Client: The target is a DUF305 domain-containing protein from Alphaproteobacteria: MRSRMTLLMAIGLSVSTAAIAQTDGFASAMDAAMTRMHGAMMTGYSNDPDRDFARMMIPHHQGAIDMAEIELRYGKDERLRRLAQGIIVEQRQEIAVMQGILSEGGALPRHTGPTATGHPHHGDRS

The starting antibody Fv is: VH: EVKLVESGPELKKPGETVKISCKASGFSLTDYNMNWVKQAPGKGLKWMGWINTYIGELTYADDFKGRFAFSLETSASTAYLQINNLKNEDTATYFCARGDYKSGGMDYWGQGTTLTVSS VL: DIVMTQAPATLSVTPGDRVSLSCRASQSVNKRLYWYQQKSHESPRLLLKYASEPESGIPSRFSGSGSGSDFTLTINSVEPEDVGMYYCQNLYLLPHTFGGGTKLEIK

Backbone model:
């Protein structure tokens, strides 16, 4: 009798634990994506509204991509999964446009590995 | 555990170039902003700028536009500060510091790299 | 660029004193004001986020207040290990300027 009650509690707890973990996984991932997106959008204002717009919209778009990827991980509705794939593609393209515009004023320099032979160059010689 | 380990002390002459490294462990460089901060001997902290790794943008404070270059080598988990055409006023301790996206604050700092520029 | 002004430049105190350090911004920085402690020959340490939110592991004697352009760091009962420099930093406007610092010392 005690063995059967222990087994039933273990089975019930196991099912409940798995369901709780799945719910926590999606909600936790969505909350983390929202927190990262919001923090990254709040990098500080300058006197250039166009550059500020791009600085804020890049992480906004990346947050939407991250959330769409979470939908693809946890979601079951094929219509929403197709929409998520569309979001990823379209917003990556818009991010690339905005990064290109920002790079005209100070893009992250491309680093090089071990010193290339021959020619000293700007920034990428270490 | 999160750590930032900077390269060792540098002794240079005016006109030379230095490249200071900052090796990260316990986190991914692409998930945080990387700040550089200057502290001249006996002076306060001066924000030099950062690499915003989320958007791929470099920001330099006005005094650090020109001779200063930030970069990342993500495969080595290392950030770099390069200073070209060194001047005596570049003598300082240089800190790298991680910027938390959630708060923005610099929650982890390197130990500092002392640079001495003298003729 | 925004100017961050800290006062006093030096504060000499006795252990157990309640002390307040001022940070004034030349423009509103909302609540995006951050406090750091730097002990002699050490790297800075983040104390407070968003003007008043303590970083993990910060002793409860440290507290912060203010919004907009006037901010205060309060040390409720100063301990000898609190000796060092204290800096405020703006994160609302670029560049992310530091204040000039307040030196805390024991008499």
């Amino acid at each position: 009798m005690r063995s059967r009650m222990t087994l039933l509690m273990a089975i019930g707890l196991s099912v409940s634990t798995a369901a709780i973990a799945q719910t926590d996984g999606f909600a936790s991932a969505m909350d983390a994506a929202m927190t990262r997106m919001h923090g990254a959008m709040m990098t500080g204002y300058s006197n250039d509204p166009d550059r500020d717009f791009a600085r804020m919209m890049i992480p906004h778009h990346q947050g939407a991509i991250d959330m769409a990827e979470i939908e693809l991980r946890y979601g079951k509705d094929e219509r929403l999964r197709r929409l998520a794939q569309g979001i990823i593609v379209e917003q990556r393209q818009e991010i690339a446009v905005m990064q290109g515009i920002l790079s005209e004023g100070g893009a992250l320099p491309r680093h090089t590995g071990p010193t290339a032979t021959g020619h000293p160059h700007h920034g990428d010689r270490s | 555990e999160v750590k930032l380990v900077e390269s060792g002390p540098e002794l240079k002459k005016p006109g030379e170039t230095v490249k200071i490294s900052c090796k990260a462990s316990g986190f991914s460089l692409t998930d945080y902003n990387m700040n550089w901060v200057k502290q001249a001997p006996g002076k306060g902290l001066k924000w030099m700028g950062w690499i915003n790794t989320y958007i791929g943008e470099l920001t330099y404070a006005d005094d650090f536009k020109g001779r200063f270059a930030f970069s990342l080598e993500t495969s080595a988990s290392t950030a770099y500060l390069q200073i070209n055409n060194l001047k005596n006023e570049d003598t300082a301790t240089y800190f790298c510091a991680r910027g938390d996206y959630k708060s923005g604050g610099m929650d982890y700092w390197g130990q500092g790299t002392t640079l001495t520029v003298s003729s | 660029d925004i100017v961050m002004t800290q006062a006093p430049a030096t504060l000499s105190v006795t252990p157990g004193d309640r002390v307040s350090l001022s940070c004034r911004a030349s423009q509103s920085v909302n609540k995006r004001l951050y406090w750091y402690q730097q002990k002699s020959h050490e790297s800075p340490r983040l104390l407070l986020k968003y003007a008043s939110e303590p970083e993990s592991g910060i002793p409860s004697r440290f507290s912060g207040s203010g919004s907009g352009s006037d901010f205060t760091l309060t040390i409720n009962s100063v301990e000898p290990e609190d000796v060092g420099m204290y800096y405020c930093q703006n994160l609302y406007l670029l560049p992310h300027t530091f204040g000039g610092g307040t030196k805390l010392e024991i008499k």

Consultant: All the structures and binding outcomes we discuss are computed predictions, and none is a measurement.

Client: Numbering each chain sequentially, what comes of heavy-chain Y54M and I55F with light-chain L91I and Y92L?

Consultant: This design is much less likely to bind, by the model, so the starting antibody remains our template. There, heavy-chain Tyr54 and Ile55 gather around target Pro59, while light-chain Tyr92 pairs backbones with target Tyr45. The edited antibody cannot be placed reliably, so I can't say which contacts fail.

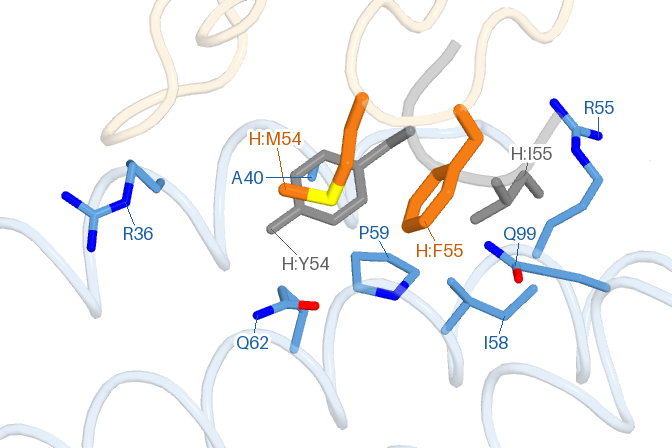
Heavy-chain Y54M and I55F near target Ala40, Pro59 and Gln62, with old side chains gray, new ones orange and target residues blue. These views use one predicted model apiece and draw its polar contacts as dashes; the discussion ignores those that don't recur across predictions.

Client: What about heavy-chain D31W, N52L, E57L and Y101T?

Consultant: Together they are expected to enhance affinity, and this becomes the template. Heavy-chain Trp31 lies against target Ala32 and Arg36, where aspartate had no lasting contact. Leu52 meets target Ala40, and Thr101 meets target Thr35 instead of Ala40. Leu57 gives up salt bridges to target Arg51 and Arg55 but rests against Arg55 and Leu102. Added nonpolar contact with the helices probably helps, though the pose moves and no single edit can take credit.

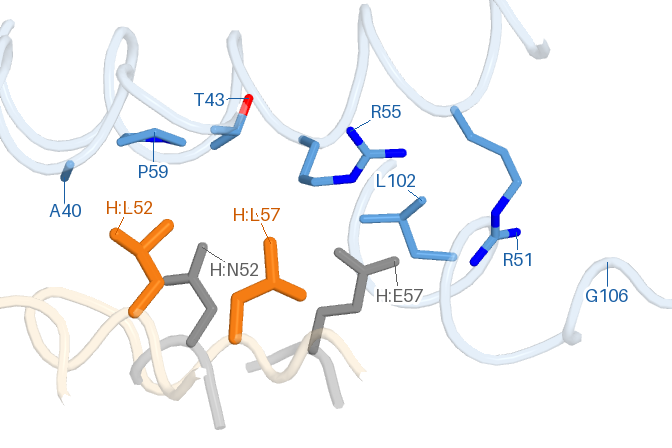
Heavy-chain E57L and N52L with target Ala40, Arg51, Arg55 and Leu102.

Client: And heavy-chain T30Y and N33Q with light-chain Y34W?

Consultant: They are expected to reduce affinity and are dropped. Heavy-chain Thr30 hydrogen-bonds to target Arg36, whereas Tyr30 finds no stable partner. Position 33 only grazes the target either way, and light-chain position 34 stays clear. As the antibody shifts, heavy-chain Trp31 and Tyr54 lose some packing.

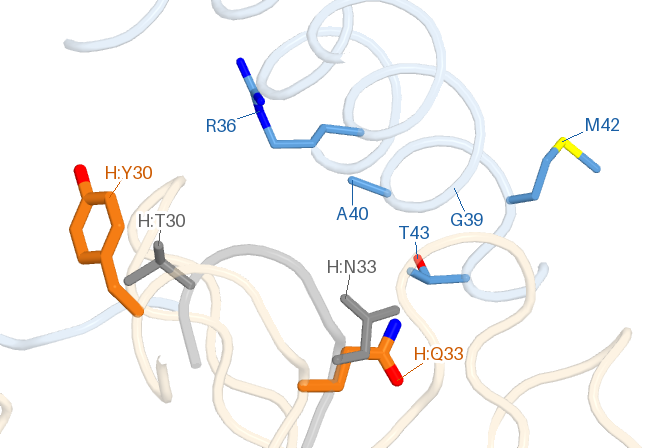
Heavy-chain N33Q and T30Y near target Arg36, Gly39 and Thr43.

Client: How does heavy-chain T30F do alone?

Consultant: By the model it is less likely to bind, so threonine stays. The hydrogen bonds to target Arg36 vanish, the ring merely brushes target Arg125, and heavy-chain Trp31 and Tyr54 again lose contacts. I infer that a bulky ring here unsettles its neighbours.

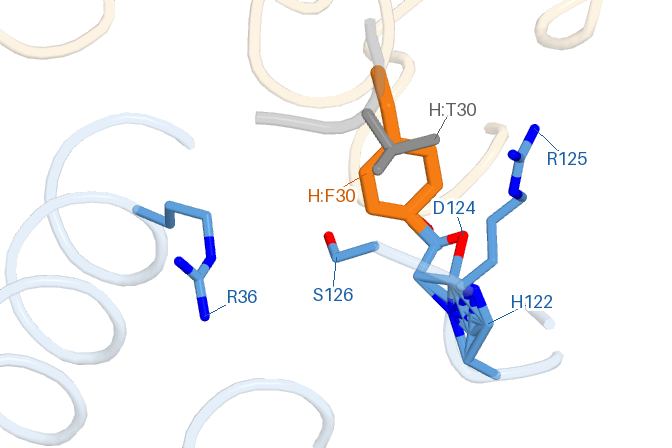
Heavy-chain T30F with target Arg36 and Arg125.

Client: What happens with heavy-chain S28T, T59H and S103D?

Consultant: This design is more likely to bind, by the model, and takes over as template. None of the new residues holds the target, so the effect may be indirect. In the adjusted pose, heavy-chain Asn33 hydrogen-bonds to the backbone of target Gly39, and Tyr54 reaches target Met37. Heavy-chain Thr30 loses its bonds to target Arg36, suggesting they are dispensable.

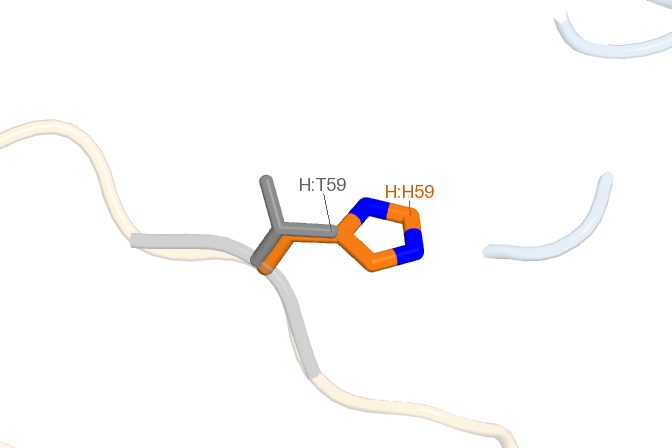
Heavy-chain T59H, with the old binder laid onto the new pose and no target residue close enough to draw.

Client: Suppose we make heavy-chain N33Q, W50Y, Y54N and L58N?

Consultant: That is expected to reduce affinity sharply, so the template stands. Heavy-chain Tyr54 nestles among target Arg36, Met37, Ala40, Pro59, Gln62 and Asp66, hydrogen-bonding to Asp66 and the backbones of Gln62 and Gly63. The smaller asparagine hardly reaches this site, a plausible cause of the loss. Heavy-chain Gln33 and Tyr50 do bond to the target's backbone, but light-chain His96 loses its bond to target Thr43.

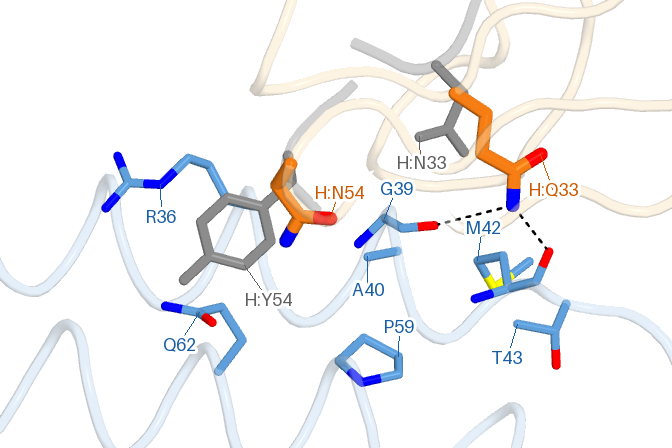
Heavy-chain Y54N and N33Q among target Gly39, Ala40, Met42 and Gln62.

Client: What of heavy-chain W31D with light-chain R32Y and L94Q?

Consultant: The model makes binding far less likely, and none is kept. In the template, heavy-chain Trp31 covers target Ala32 and Arg36, and light-chain Leu94 sits against target Gly44. Polar replacements could sacrifice that packing, but there is no trustworthy pose to check.

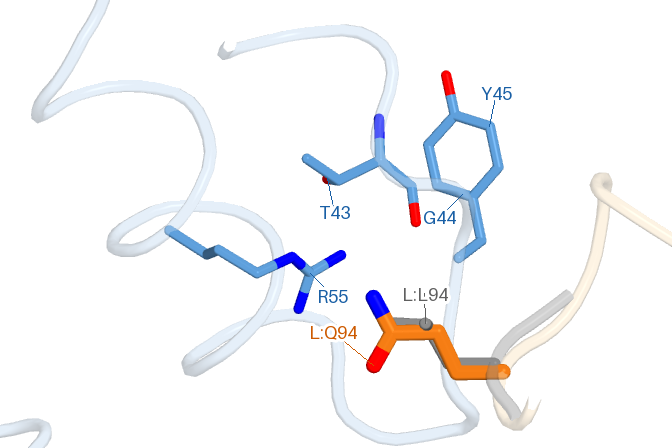
Light-chain L94Q, laid onto the earlier pose, near target Thr43, Gly44 and Tyr45.

Client: And heavy-chain W31L, Y54T, L57Y and T101L?

Consultant: These are expected to reduce affinity greatly, so we keep the template. All four original residues contact the target's helices, and the edits remove two large rings. With the new placement uncertain, their separate effects are unknown.

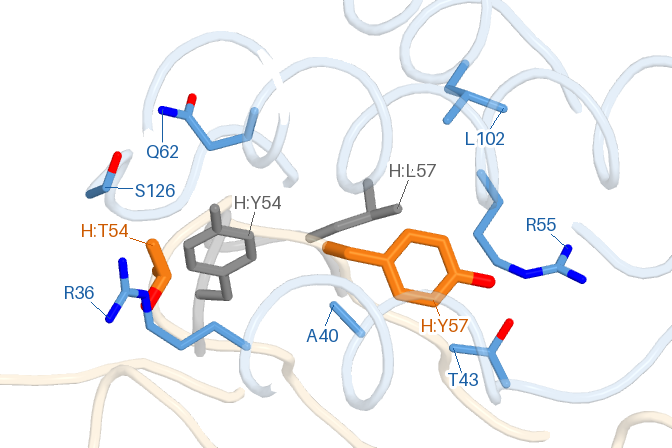
Heavy-chain Y54T and L57Y, laid onto the earlier pose, near target Arg36, Arg55, Gln62 and Leu102.

Client: What does heavy-chain G56N do?

Consultant: Predicted affinity is essentially unchanged, and glycine stays. Neither residue keeps contact with the target, which may explain why adding a side chain is tolerated.

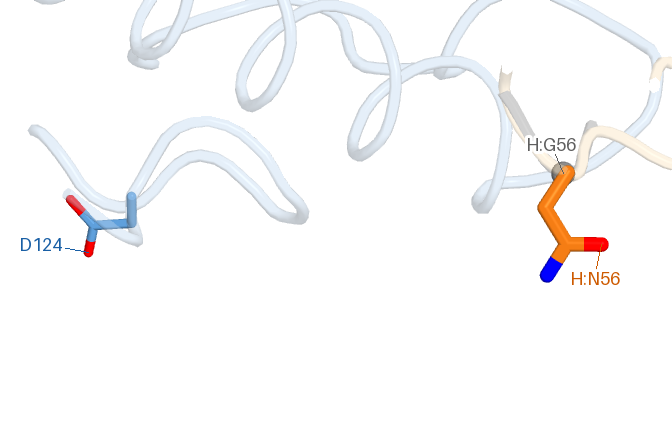
Heavy-chain G56N with target Asp124.

Client: How about heavy-chain N33P, Y54Q and T101Y with light-chain H96L?

Consultant: This design is far less likely to bind, by the model, and is set aside. Heavy-chain Gln54 only skims the site tyrosine fills. Heavy-chain Pro33 and light-chain Leu96 lack polar side chains, and the bonds to the backbones of target Gly39 and Thr43 disappear. A new backbone bond from heavy-chain Tyr101 to target His38 apparently cannot compensate.

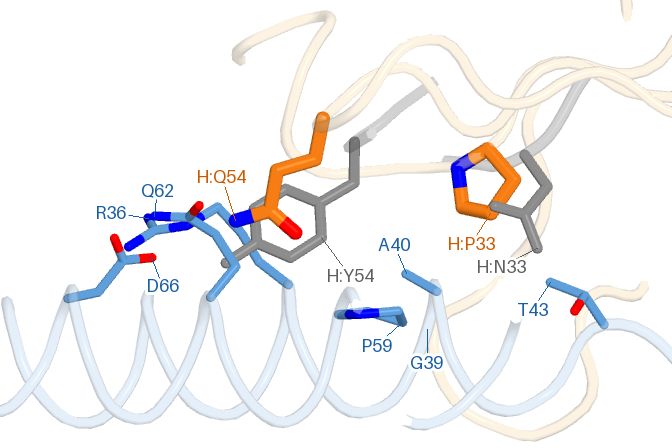
Heavy-chain Y54Q and N33P near target Gly39, Ala40, Gln62 and Asp66.

Client: And heavy-chain Y54M with light-chain R32Q, Y92W and L93R?

Consultant: A large reduction in affinity is expected, leaving the template as it is. Methionine cannot reproduce the hydroxyl bonding of heavy-chain Tyr54, and light-chain Tyr92 and Leu93, both against target Tyr45, change too. No dependable pose emerges to separate these possibilities.

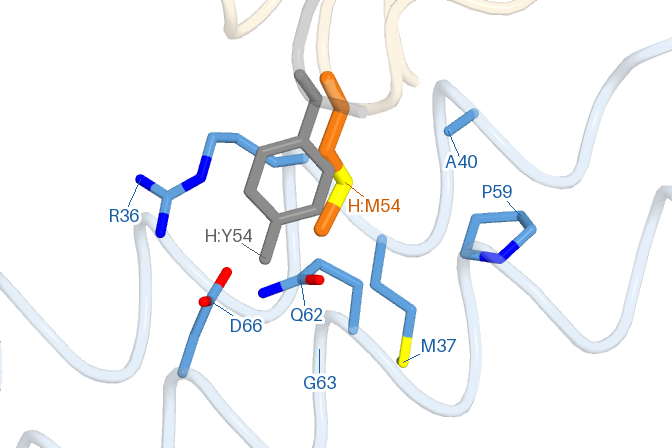
Heavy-chain Y54M among target Met37, Gln62, Gly63 and Asp66.

Client: What about light-chain R32F by itself?

Consultant: It is expected to reduce affinity substantially, so arginine stays. Light-chain Arg32 only brushes target Met42 and Gly44, and phenylalanine loses even that as the pose moves. Such faint contacts don't explain so large an effect.

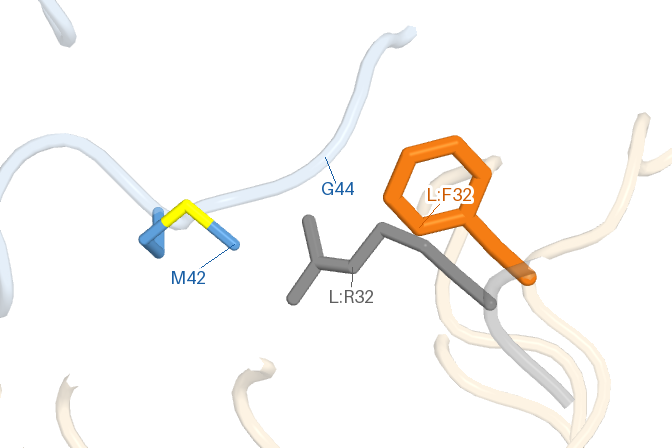
Light-chain R32F beside target Met42 and Gly44.

Client: And light-chain L93R alone?

Consultant: By the model it is about as likely to bind as the template, and isn't carried forward. Packing against target Tyr45 fades, while light-chain Arg32 gains a bond to the backbone of target Met42. The two changes may offset each other.

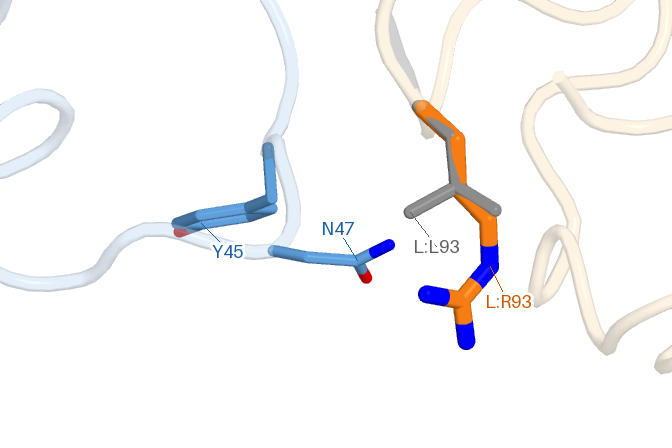
Light-chain L93R near target Tyr45 and Asn47, with the old binder laid onto the new pose.

Client: What follows from heavy-chain L52Y, Y54N, T101D and K102R?

Consultant: Binding becomes much less likely, by the model, so the template holds. Heavy-chain Tyr52 reaches target Ala40 and Pro59, Asp101 pairs backbones with target Gly39, and Arg102 keeps the backbone bond to target His38. But Asn54 loses tyrosine's packing and hydrogen bonds, and a ring at position 52 seems no substitute.

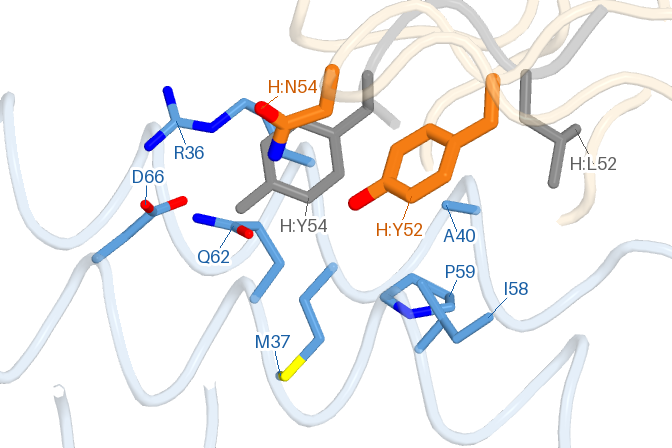
Heavy-chain Y54N and L52Y with target Ala40, Pro59, Gln62 and Asp66.

Client: How does heavy-chain I55V fare?

Consultant: It is expected to enhance affinity and joins the template. Valine, one carbon smaller, touches the same target residues: Ile58, Pro59 and Gln62. It may fit more comfortably, but the contacts don't explain the gain, and heavy-chain Tyr54 even loses its packing against target Pro59.

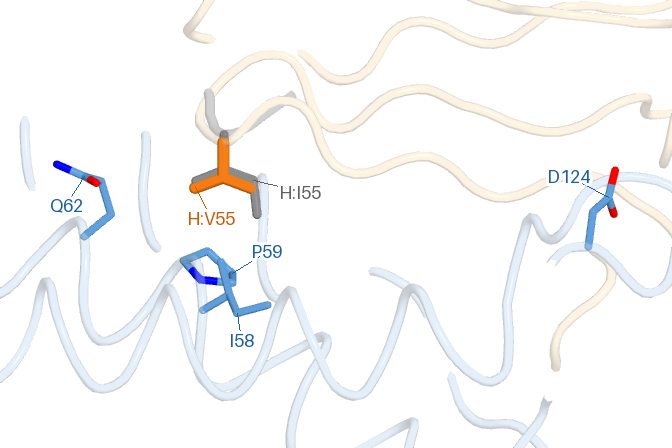
Heavy-chain I55V beside target Ile58, Pro59 and Gln62.

Client: And heavy-chain L52F and Y54F with light-chain L94Q?

Consultant: They are expected to reduce affinity markedly and are not adopted. Heavy-chain Phe54 retains much of the packing but, lacking the hydroxyl, loses the bonds to target Gln62, Gly63 and Asp66. Heavy-chain Phe52 still meets target Thr43, and light-chain Gln94 adds bonds to the target's backbone. That points toward the hydroxyl, although heavy-chain Trp50 and Leu57 also slip off target Arg55.

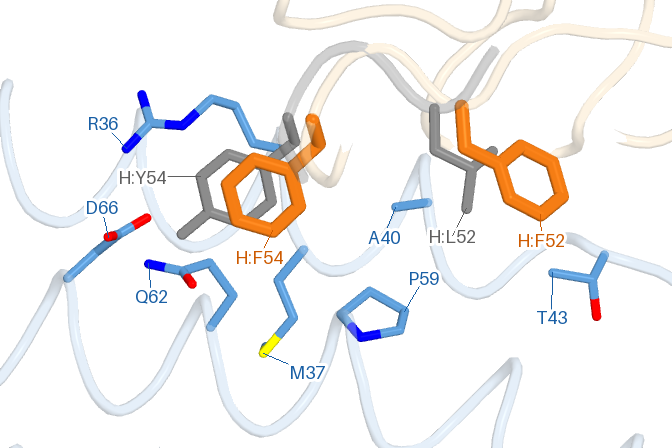
Heavy-chain Y54F and L52F near target Thr43, Gln62 and Asp66.

Client: Which design is best overall?

Consultant: The one carrying heavy-chain S28T, D31W, N52L, I55V, E57L, T59H, Y101T and S103D, with the light chain unchanged. By the model, it is far more likely to bind than the start.

Its sequence is: VH: EVKLVESGPELKKPGETVKISCKASGFTLTWYNMNWVKQAPGKGLKWMGWILTYVGLLHYADDFKGRFAFSLETSASTAYLQINNLKNEDTATYFCARGDTKDGGMDYWGQGTTLTVSS VL: DIVMTQAPATLSVTPGDRVSLSCRASQSVNKRLYWYQQKSHESPRLLLKYASEPESGIPSRFSGSGSGSDFTLTINSVEPEDVGMYYCQNLYLLPHTFGGGTKLEIK

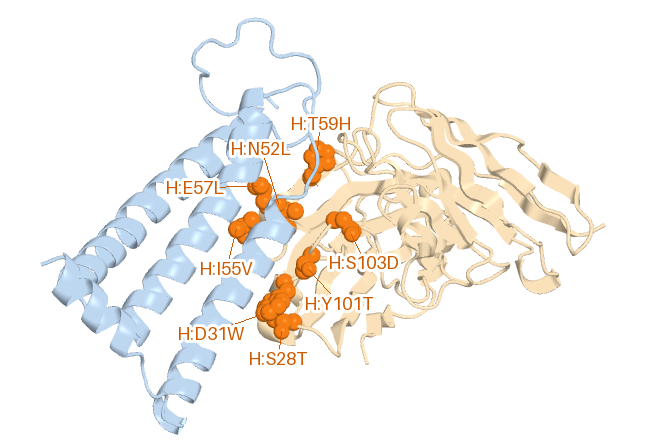
The whole final complex, target pale blue and binder pale orange, with side chains that differ from the start as orange spheres.

Client: So what does this target want from a binder?

Consultant: The predictions favor tyrosine at heavy-chain 54, its ring against the helices and its hydroxyl available for hydrogen bonds around target Gln62 to Asp66. Every design replacing it fares far worse, though none changes it alone. Around it they favor nonpolar heavy-chain packing: tryptophan at 31, leucines at 52 and 57, and valine over isoleucine at 55, the only gain traced to one edit.

They also favor hydrogen bonds to the target's backbone: heavy-chain Asn33 to Gly39, light-chain His96 to Thr43, and the backbones of light-chain Tyr92 and Leu94 to Tyr45. Heavy-chain 56 and light-chain 93 each tolerate the one replacement tried. The predictions argue against aromatic rings at heavy-chain 30, phenylalanine in place of light-chain Arg32, and trading heavy-chain Tyr54 for contacts elsewhere.